# Swapping side chains on a minibinder for an HPt domain protein

The target is an HPt domain-containing protein from Flavihumibacter.

Target sequence: MQATSTRAFQLNTAFDVSFLMEMHDSDLSAISAILVTSSQQIAEELDRYMILAQKGDCSELKRRVHLVKPLWGYCGLPQMQMKYQLLEHFLEENPPLEKMLYRLQQEHDQIQEGINLINQEALRIHEYLKQPAS

Starting minibinder: SEEERREFMYLVARVARRAMERLGGDIAAAAAEALRELEESDLEDGAFQERLAEIVEPQIEDLSESGNEVQTLAGRVLRKLLDKLAAL

The predicted pose of the binder on its target:
């Protein structure tokens, strides 16, 4: 057990901690800001995927998946970035509507879990930073 | 100290490479490869730092002009790291 309430905050190891800490010079406020901004954008995009697929707009769906892909990486979740890379490659093949909808449905819960993980970490950082200066 | 400066110099190269790998695309991939070659090189600190800036500066400009909020933030982070290194 780590005593995180006073001096030693540790990011959840589900994240690429070394990347986040090194990139932001251990500035937890900066890390929290990128997490919040990224999760909001990713969630907004997720809401559009099924709509775009049902309209047959595979080209636009691929473009939006492509734009979101690096956000996962900058949040320190390269496994989610890889998931989006594979999704982008799948869409590149112009799959029929039925396969596209099935794939999006299969991915939805894991994408939402990734968003939840980011939001939870941002909250953990926020709560830590609220503590009186030690 | 020279040791702390050298450690920070390698940290900046590593972070920049990892940021470029996560961005994707041919230009970013080429920058990431150049940074990997730099990390493996035997260049003295001055030459290393000059080469690092040469690779990263154009990428900072591209990230800042991307129109994507997270990528713009990443560009500012890399700018801050390079400026801090230059000030040491």
């Amino acid at each position: 057990m780590q005593a995180t309430s006073t001096r030693a905050f540790q990011l959840n190891t589900a994240f690429d901690v070394s990347f986040l800490m090194e990139m932001h010079d251990s500035d937890l406020s900066a890390i929290s800001a990128i997490l919040v901004t990224s999760s909001q954008q990713i969630a907004e995009e997720l809401d559009r995927y099924m709509i775009l697929a049902q309209k047959g707009d595979c080209s636009e769906l691929k473009r939006r998946v492509h734009l979101v892909k690096p956000l996962w990486g900058y949040c320190g979740l390269p496994q989610m970035q890889m998931k989006y890379q594979l999704l982008e490659h799948f869409l590149e093949e112009n799959p029929p509507l039925e396969k596209m909808l099935y794939r999006l449905q299969q991915e939805h819960d894991q994408i939402q879990e990734g968003i939840n993980l980011i939001n939870q970490e941002a909250l953990r950082i926020h709560e830590y930073l609220k503590q009186p200066a030690s | 100290s020279e040791e702390e400066r050298r450690e920070f110099m390698y940290l900046v190269a590593r972070v920049a490479r990892r940021a470029m790998e996560r961005l994707g695309g041919d230009i970013a991939a080429a920058a990431a490869e150049a940074l990997r070659e730099l990390e493996e090189s035997d260049l003295e600190d001055g030459a290393f730092q000059e080469r690092l800036a040469e690779i990263v500066e154009p990428q900072i400009e591209d990230l800042s002009e991307s129109g994507n909020e997270v990528q713009t933030l990443a560009g500012r982070v890399l700018r801050k790291l390079l400026d801090k290194l230059a000030a040491l």

All structures and outcomes here are computed predictions, with no experimental confirmation.

## 1. Valine 15 to tryptophan

Think of valine 15 to tryptophan as a large downgrade to predicted binding. In the starting design, Val15 on the binder's first helix rests against target Glu22 and Met23. The variant has no reliable modelled placement on the target, perhaps because the bulky ring cannot fit there. The starting design remains the current lead.

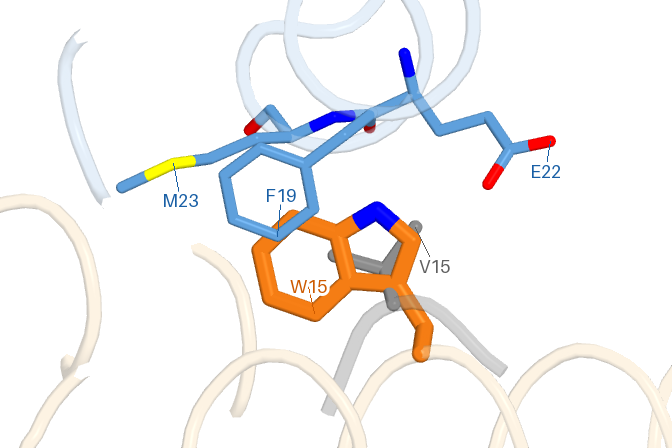
Valine 15 to tryptophan, with the old side chain in gray, the new one in orange, and target Phe19, Glu22 and Met23 in blue. Only one of the repeated predictions is pictured each time, with dashes for its possible hydrogen bonds; the description keeps to bonds found in a majority of the models.

## 2. Arginine 22 to leucine

Arginine 22 to leucine: a severe predicted impairment. Binder Arg22, on helix 1, forms a salt bridge with target Asp16, lies against Phe19, Gly73 and Gln81, and makes a backbone hydrogen bond to Gln81. The leucine variant's placement is uncertain, leaving it unclear whether charge or shape is responsible.

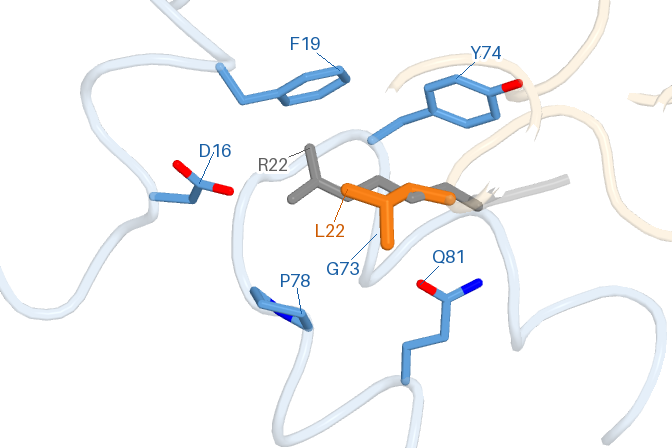
Arginine 22 to leucine, overlaid on the lead's pose near target Asp16, Phe19, Gly73 and Gln81.

## 3. Valine 70 to isoleucine

Following the swap of valine 70 to isoleucine, the binder is predicted to bind more weakly. Val70, on helix 4, nestles among target Ile34, Ser38, Leu71 and Tyr74. Isoleucine adds just one carbon, yet no convincing complex emerges, which suggests there is little room to spare.

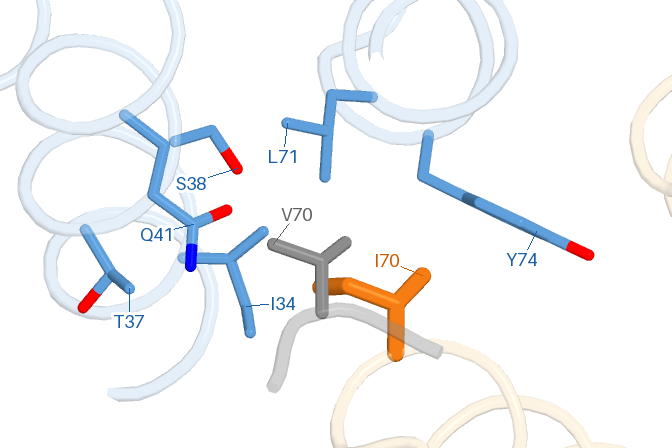
Valine 70 to isoleucine among target Ile34, Ser38, Leu71 and Tyr74.

## 4. Arginine 22 to glycine

The arginine 22 to glycine variant is expected to be far less able to bind the target. Glycine has no side chain to cover target Phe19 and Gly73, and its flexibility tends to destabilize helices. Either could explain why this binder finds no dependable position.

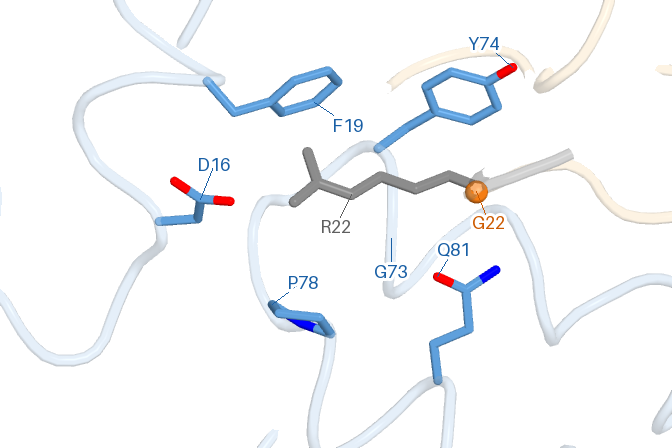
Arginine 22 to glycine, superimposed on the lead beside target Asp16, Phe19, Gly73 and Gln81.

## 5. Lysine 84 to threonine

Think of lysine 84 to threonine as a major downgrade to modelled binding. Lys84 reaches from helix 4 to form a salt bridge with Asp25 in a target loop. Threonine is short and uncharged, and the variant cannot be placed with confidence, so that charge pair may help anchor the binder.

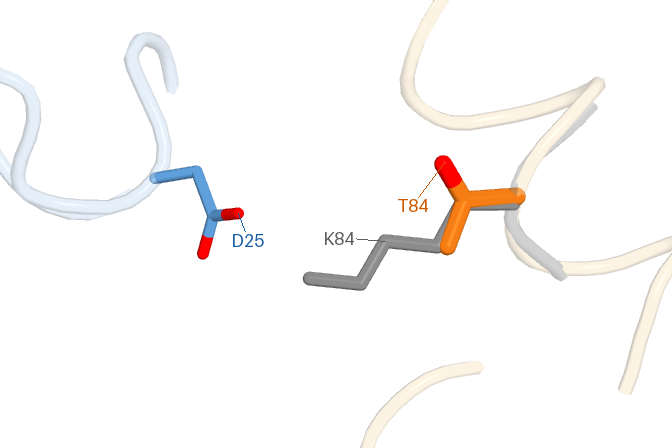
Lysine 84 to threonine, overlaid on the lead's pose next to target Asp25.

## 6. Alanine 19 to valine

Alanine 19 to valine: a predicted impairment. Ala19, on helix 1, makes a backbone hydrogen bond to target Tyr74. Valine instead presses against target Phe19 and Tyr74, while binder Val70 loses touch with target Ser38. The extra bulk may nudge the helices out of position, so new contacts need not mean a better fit.

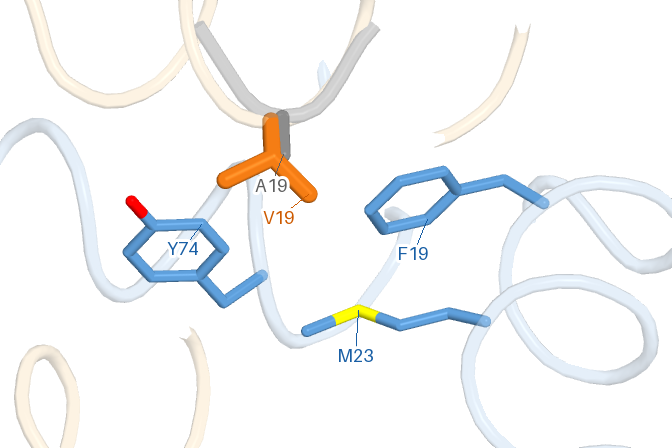
Alanine 19 to valine beside target Phe19, Met23 and Tyr74.

## 7. Leucine 23 to glutamine

After swapping leucine 23 to glutamine, predicted binding is much weaker. Leu23, on helix 1, only grazes target Pro70 and Tyr74, yet the variant has no well-defined place on the target. Such light contacts do not explain so large a loss.

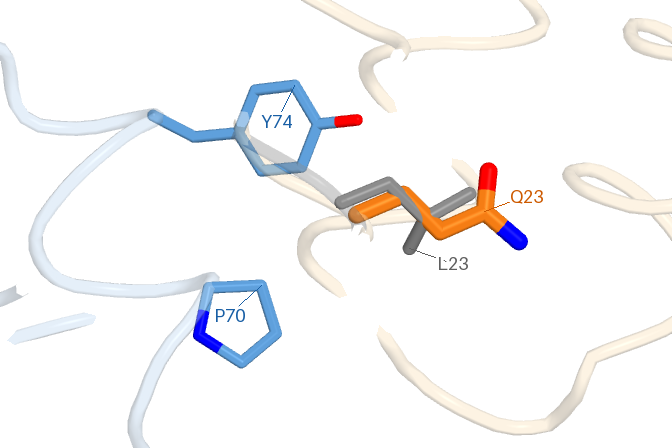
Leucine 23 to glutamine, superimposed on the lead near target Pro70 and Tyr74.

## 8. Valine 70 to threonine

The valine 70 to threonine swap is expected to leave the binder much less able to bind. Threonine is about valine's size but trades a methyl for a hydroxyl, and no trustworthy complex results. Burying a polar group against target Ile34, Leu71 and Tyr74 is probably costly. Taken with isoleucine, this suggests a site sensitive to both size and polarity.

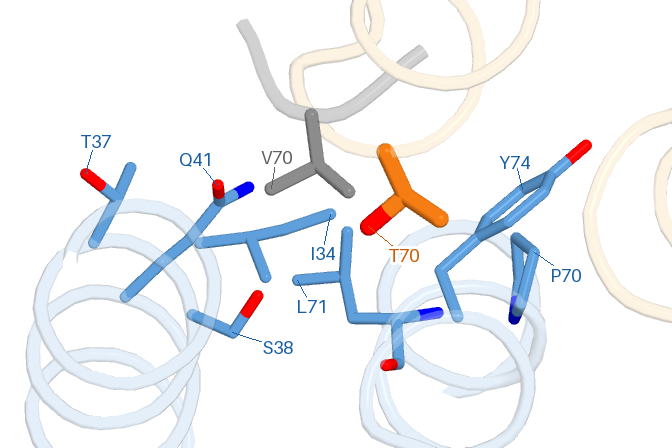
Valine 70 to threonine, overlaid on the lead's pose among target Ile34, Ser38, Leu71 and Tyr74.

## 9. Leucine 63 to glutamate

Think of leucine 63 to glutamate as a steep downgrade to computed binding. Leu63, on helix 3, merely brushes target Tyr74, and the variant's placement is unresolved. That contact explains little, though a charge here might disturb the binder's own packing. The starting design is still the current lead.

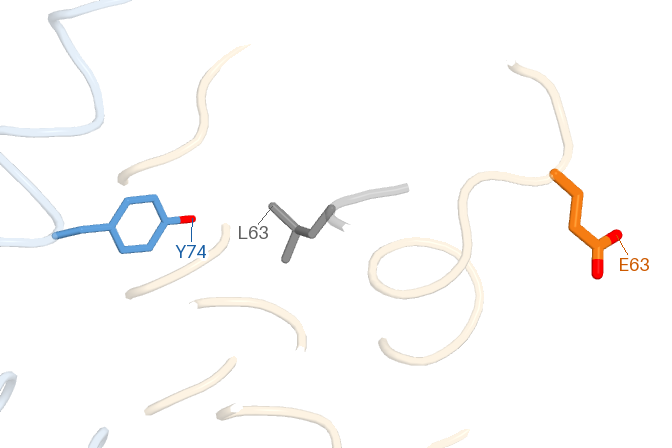
Leucine 63 to glutamate, superimposed on the lead near target Tyr74.

## 10. Arginine 22 to isoleucine

Arginine 22 to isoleucine: a large predicted improvement. Binder Ile22 gives up the salt bridge to target Asp16 but keeps contact with Phe19 and Gly73, retains the backbone hydrogen bond to Gln81, and adds packing against Pro70 and Tyr74. Nearby, binder Arg18 loses its hydrogen bond to target Ser18.

This patch of rings seems to reward a well-fitted nonpolar side chain more than a charge pair. Since leucine fares so poorly, greasiness alone is not enough, and isoleucine's branch next to the backbone may supply the matching shape. This variant becomes the current lead.

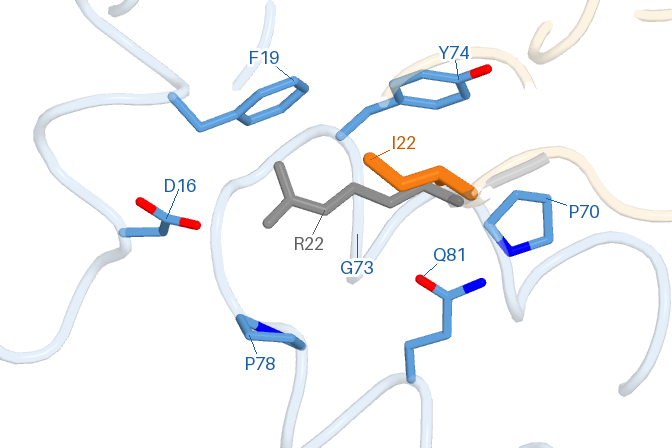
Arginine 22 to isoleucine with target Asp16, Phe19, Pro70, Gly73, Tyr74 and Gln81.

## 11. Threonine 72 to aspartate

Following the swap of threonine 72 to aspartate, the binder is predicted to bind about as strongly as the current lead. Neither side chain makes lasting contact with the target from this helix 4 position, which probably explains why the charge is tolerated. The swap is not kept.

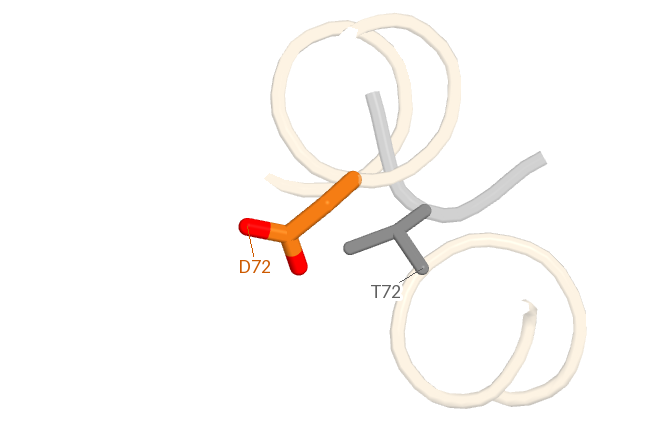
Threonine 72 to aspartate, with no target residue close enough to draw.

## 12. Alanine 74 to isoleucine

The alanine 74 to isoleucine variant is expected to be better able to bind the target. Binder Ala74, on helix 4, touches the target's Tyr74. Isoleucine keeps that contact and also reaches target Met23, while binder Leu73 picks up target Thr37. The larger nonpolar side chain plausibly fills space that alanine leaves empty. Ile74 joins Ile22 in the current lead.

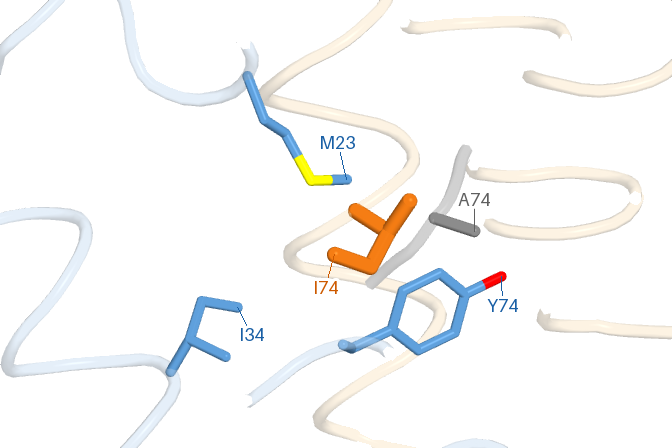
Alanine 74 to isoleucine beside target Met23, Ile34 and Tyr74.

## 13. Leucine 11 to methionine and valine 77 to alanine

Think of leucine 11 to methionine plus valine 77 to alanine as an upgrade to predicted binding. On helix 1, Met11 lies against target Glu22, as leucine does. On helix 4, Val77's packing against target Met23 gives way to Ala77's glancing contact with Met23 and His24.

Elsewhere, binder Val15 gains target Phe19, binder Ile74 gains target Ile34, and binder Leu73 trades target Thr37 for Ala33. The helices may be settling into a closer fit, but neither swap can be credited alone. Both enter the current lead.

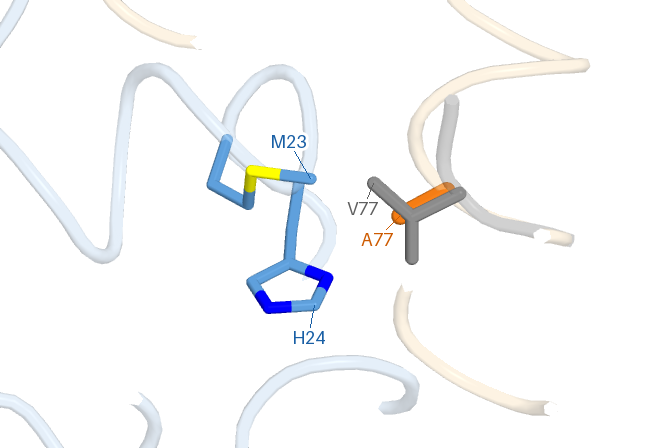
Valine 77 to alanine near target Met23 and His24.

## 14. Phenylalanine 8 to tyrosine and leucine 23 to asparagine

Phenylalanine 8 to tyrosine with leucine 23 to asparagine: a predicted wash. Both sit on helix 1, and either ring at position 8 only skims target Asp25. Asn23 replaces leucine's faint contacts with a hydrogen bond to target Tyr74, while binder Ala19 loses its backbone bond to that residue.

Those changes may cancel, although the pairing hides each swap's own effect. Despite the glutamine result, position 23 can evidently hold a polar residue in this setting. Neither swap is kept.

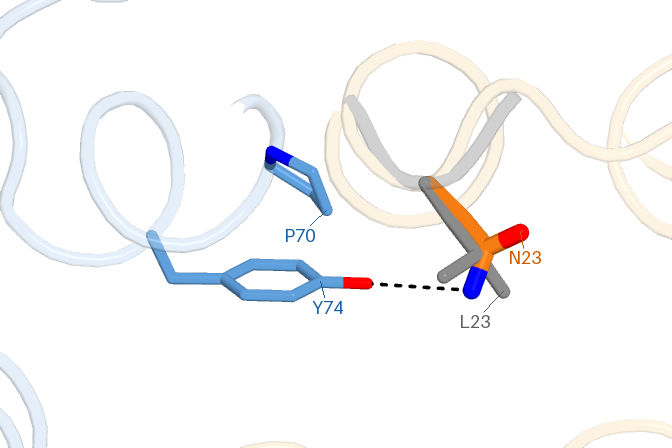
Leucine 23 to asparagine beside target Pro70 and Tyr74.

## 15. Leucine 73 to methionine

After swapping leucine 73 to methionine, modelled binding is about as strong as before. Leu73, on helix 4, rests on target Ala33 and Ile34. Methionine covers both and extends to Thr37, so either nonpolar chain seems adequate for this surface. The current lead keeps leucine.

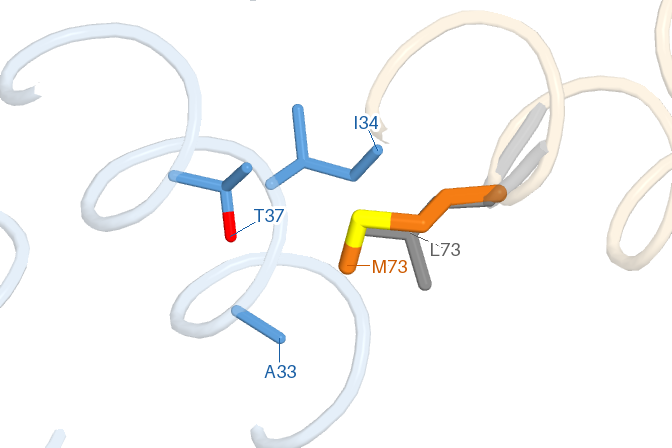
Leucine 73 to methionine against target Ala33, Ile34 and Thr37.

## 16. Phenylalanine 8 to valine

The phenylalanine 8 to valine swap is expected to leave the binder about as able to bind as before. Phe8 makes only marginal contact with target Asp25, and valine makes none that persists. The ring apparently adds little to the interface, and the current lead is unchanged.

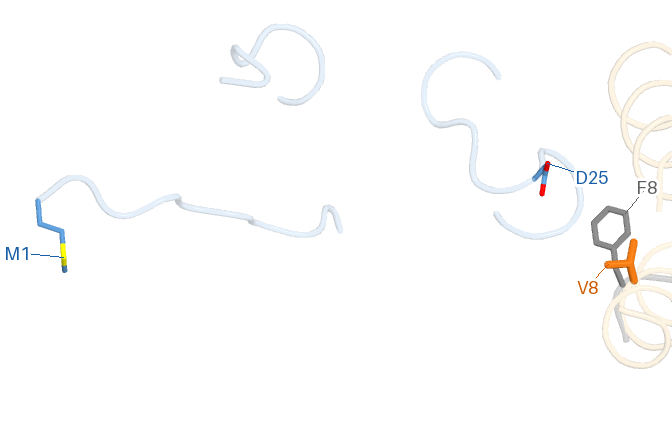
Phenylalanine 8 to valine with target Met1 and Asp25.

## 17. Isoleucine 74 to tyrosine

Think of isoleucine 74 to tyrosine as a downgrade to predicted binding. The new ring still meets target Met23 and Tyr74, but exchanges Ile34 for Phe19. Hydrogen bonds disappear between binder Ala19's backbone and target Tyr74, and between binder Asn68 and target Gln41. Tyrosine probably overfills a space that alanine underfills, and the current lead keeps isoleucine.

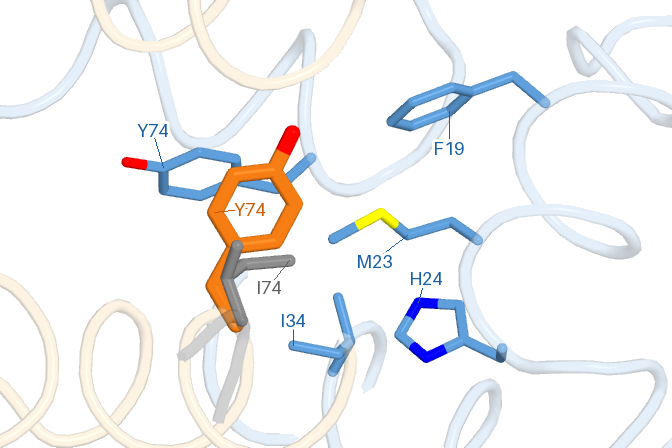
Isoleucine 74 to tyrosine among target Phe19, Met23, Ile34 and Tyr74.

## What this target wants from a binder

The best design overall is variant 13, predicted to bind far better than the start. It carries leucine 11 to methionine, arginine 22 to isoleucine, alanine 74 to isoleucine and valine 77 to alanine.

Final sequence: SEEERREFMYMVARVARRAMEILGGDIAAAAAEALRELEESDLEDGAFQERLAEIVEPQIEDLSESGNEVQTLIGRALRKLLDKLAAL

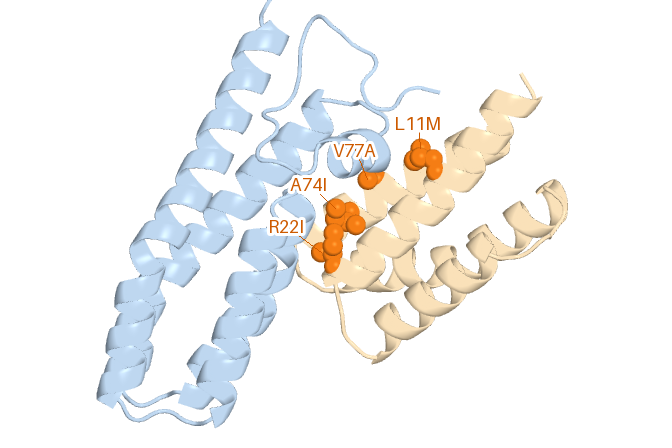
The final complex, with the target in pale blue, the binder in pale orange and the side chains that differ from the start as orange spheres.

The predictions favor a closely fitted nonpolar face built from binder helices 1 and 4. On helix 1, that means isoleucine at 22 against target Phe19, Pro70, Gly73 and Tyr74, with a compact valine at 15 and alanine at 19. On helix 4, it means valine at 70 against target Leu71 and Tyr74, isoleucine at 74 spanning target Met23, Ile34 and Tyr74, and leucine or methionine at 73. Binder Met11 and Ala77 are favored as a pair.

Around that face, the preferred design keeps salt bridges from binder Lys84 to target Asp25 and from binder Arg14 to target Glu22. It also keeps hydrogen bonds from binder Ala19 to target Tyr74 and from Asn68, in a binder loop, to target Gln41. Binder positions 8 and 72 tolerate the swaps tried.

On the binder, the predictions argue against extra bulk at 15, 19 and 70, threonine at 70 or 84, tyrosine at 74, and leucine or glycine at 22. Glutamine at 23 and glutamate at 63 are also disfavored, even though the leucines there hardly reach the target. Above all, the predictions favor matching each side chain's shape to its site, since even leucine and isoleucine can give opposite results.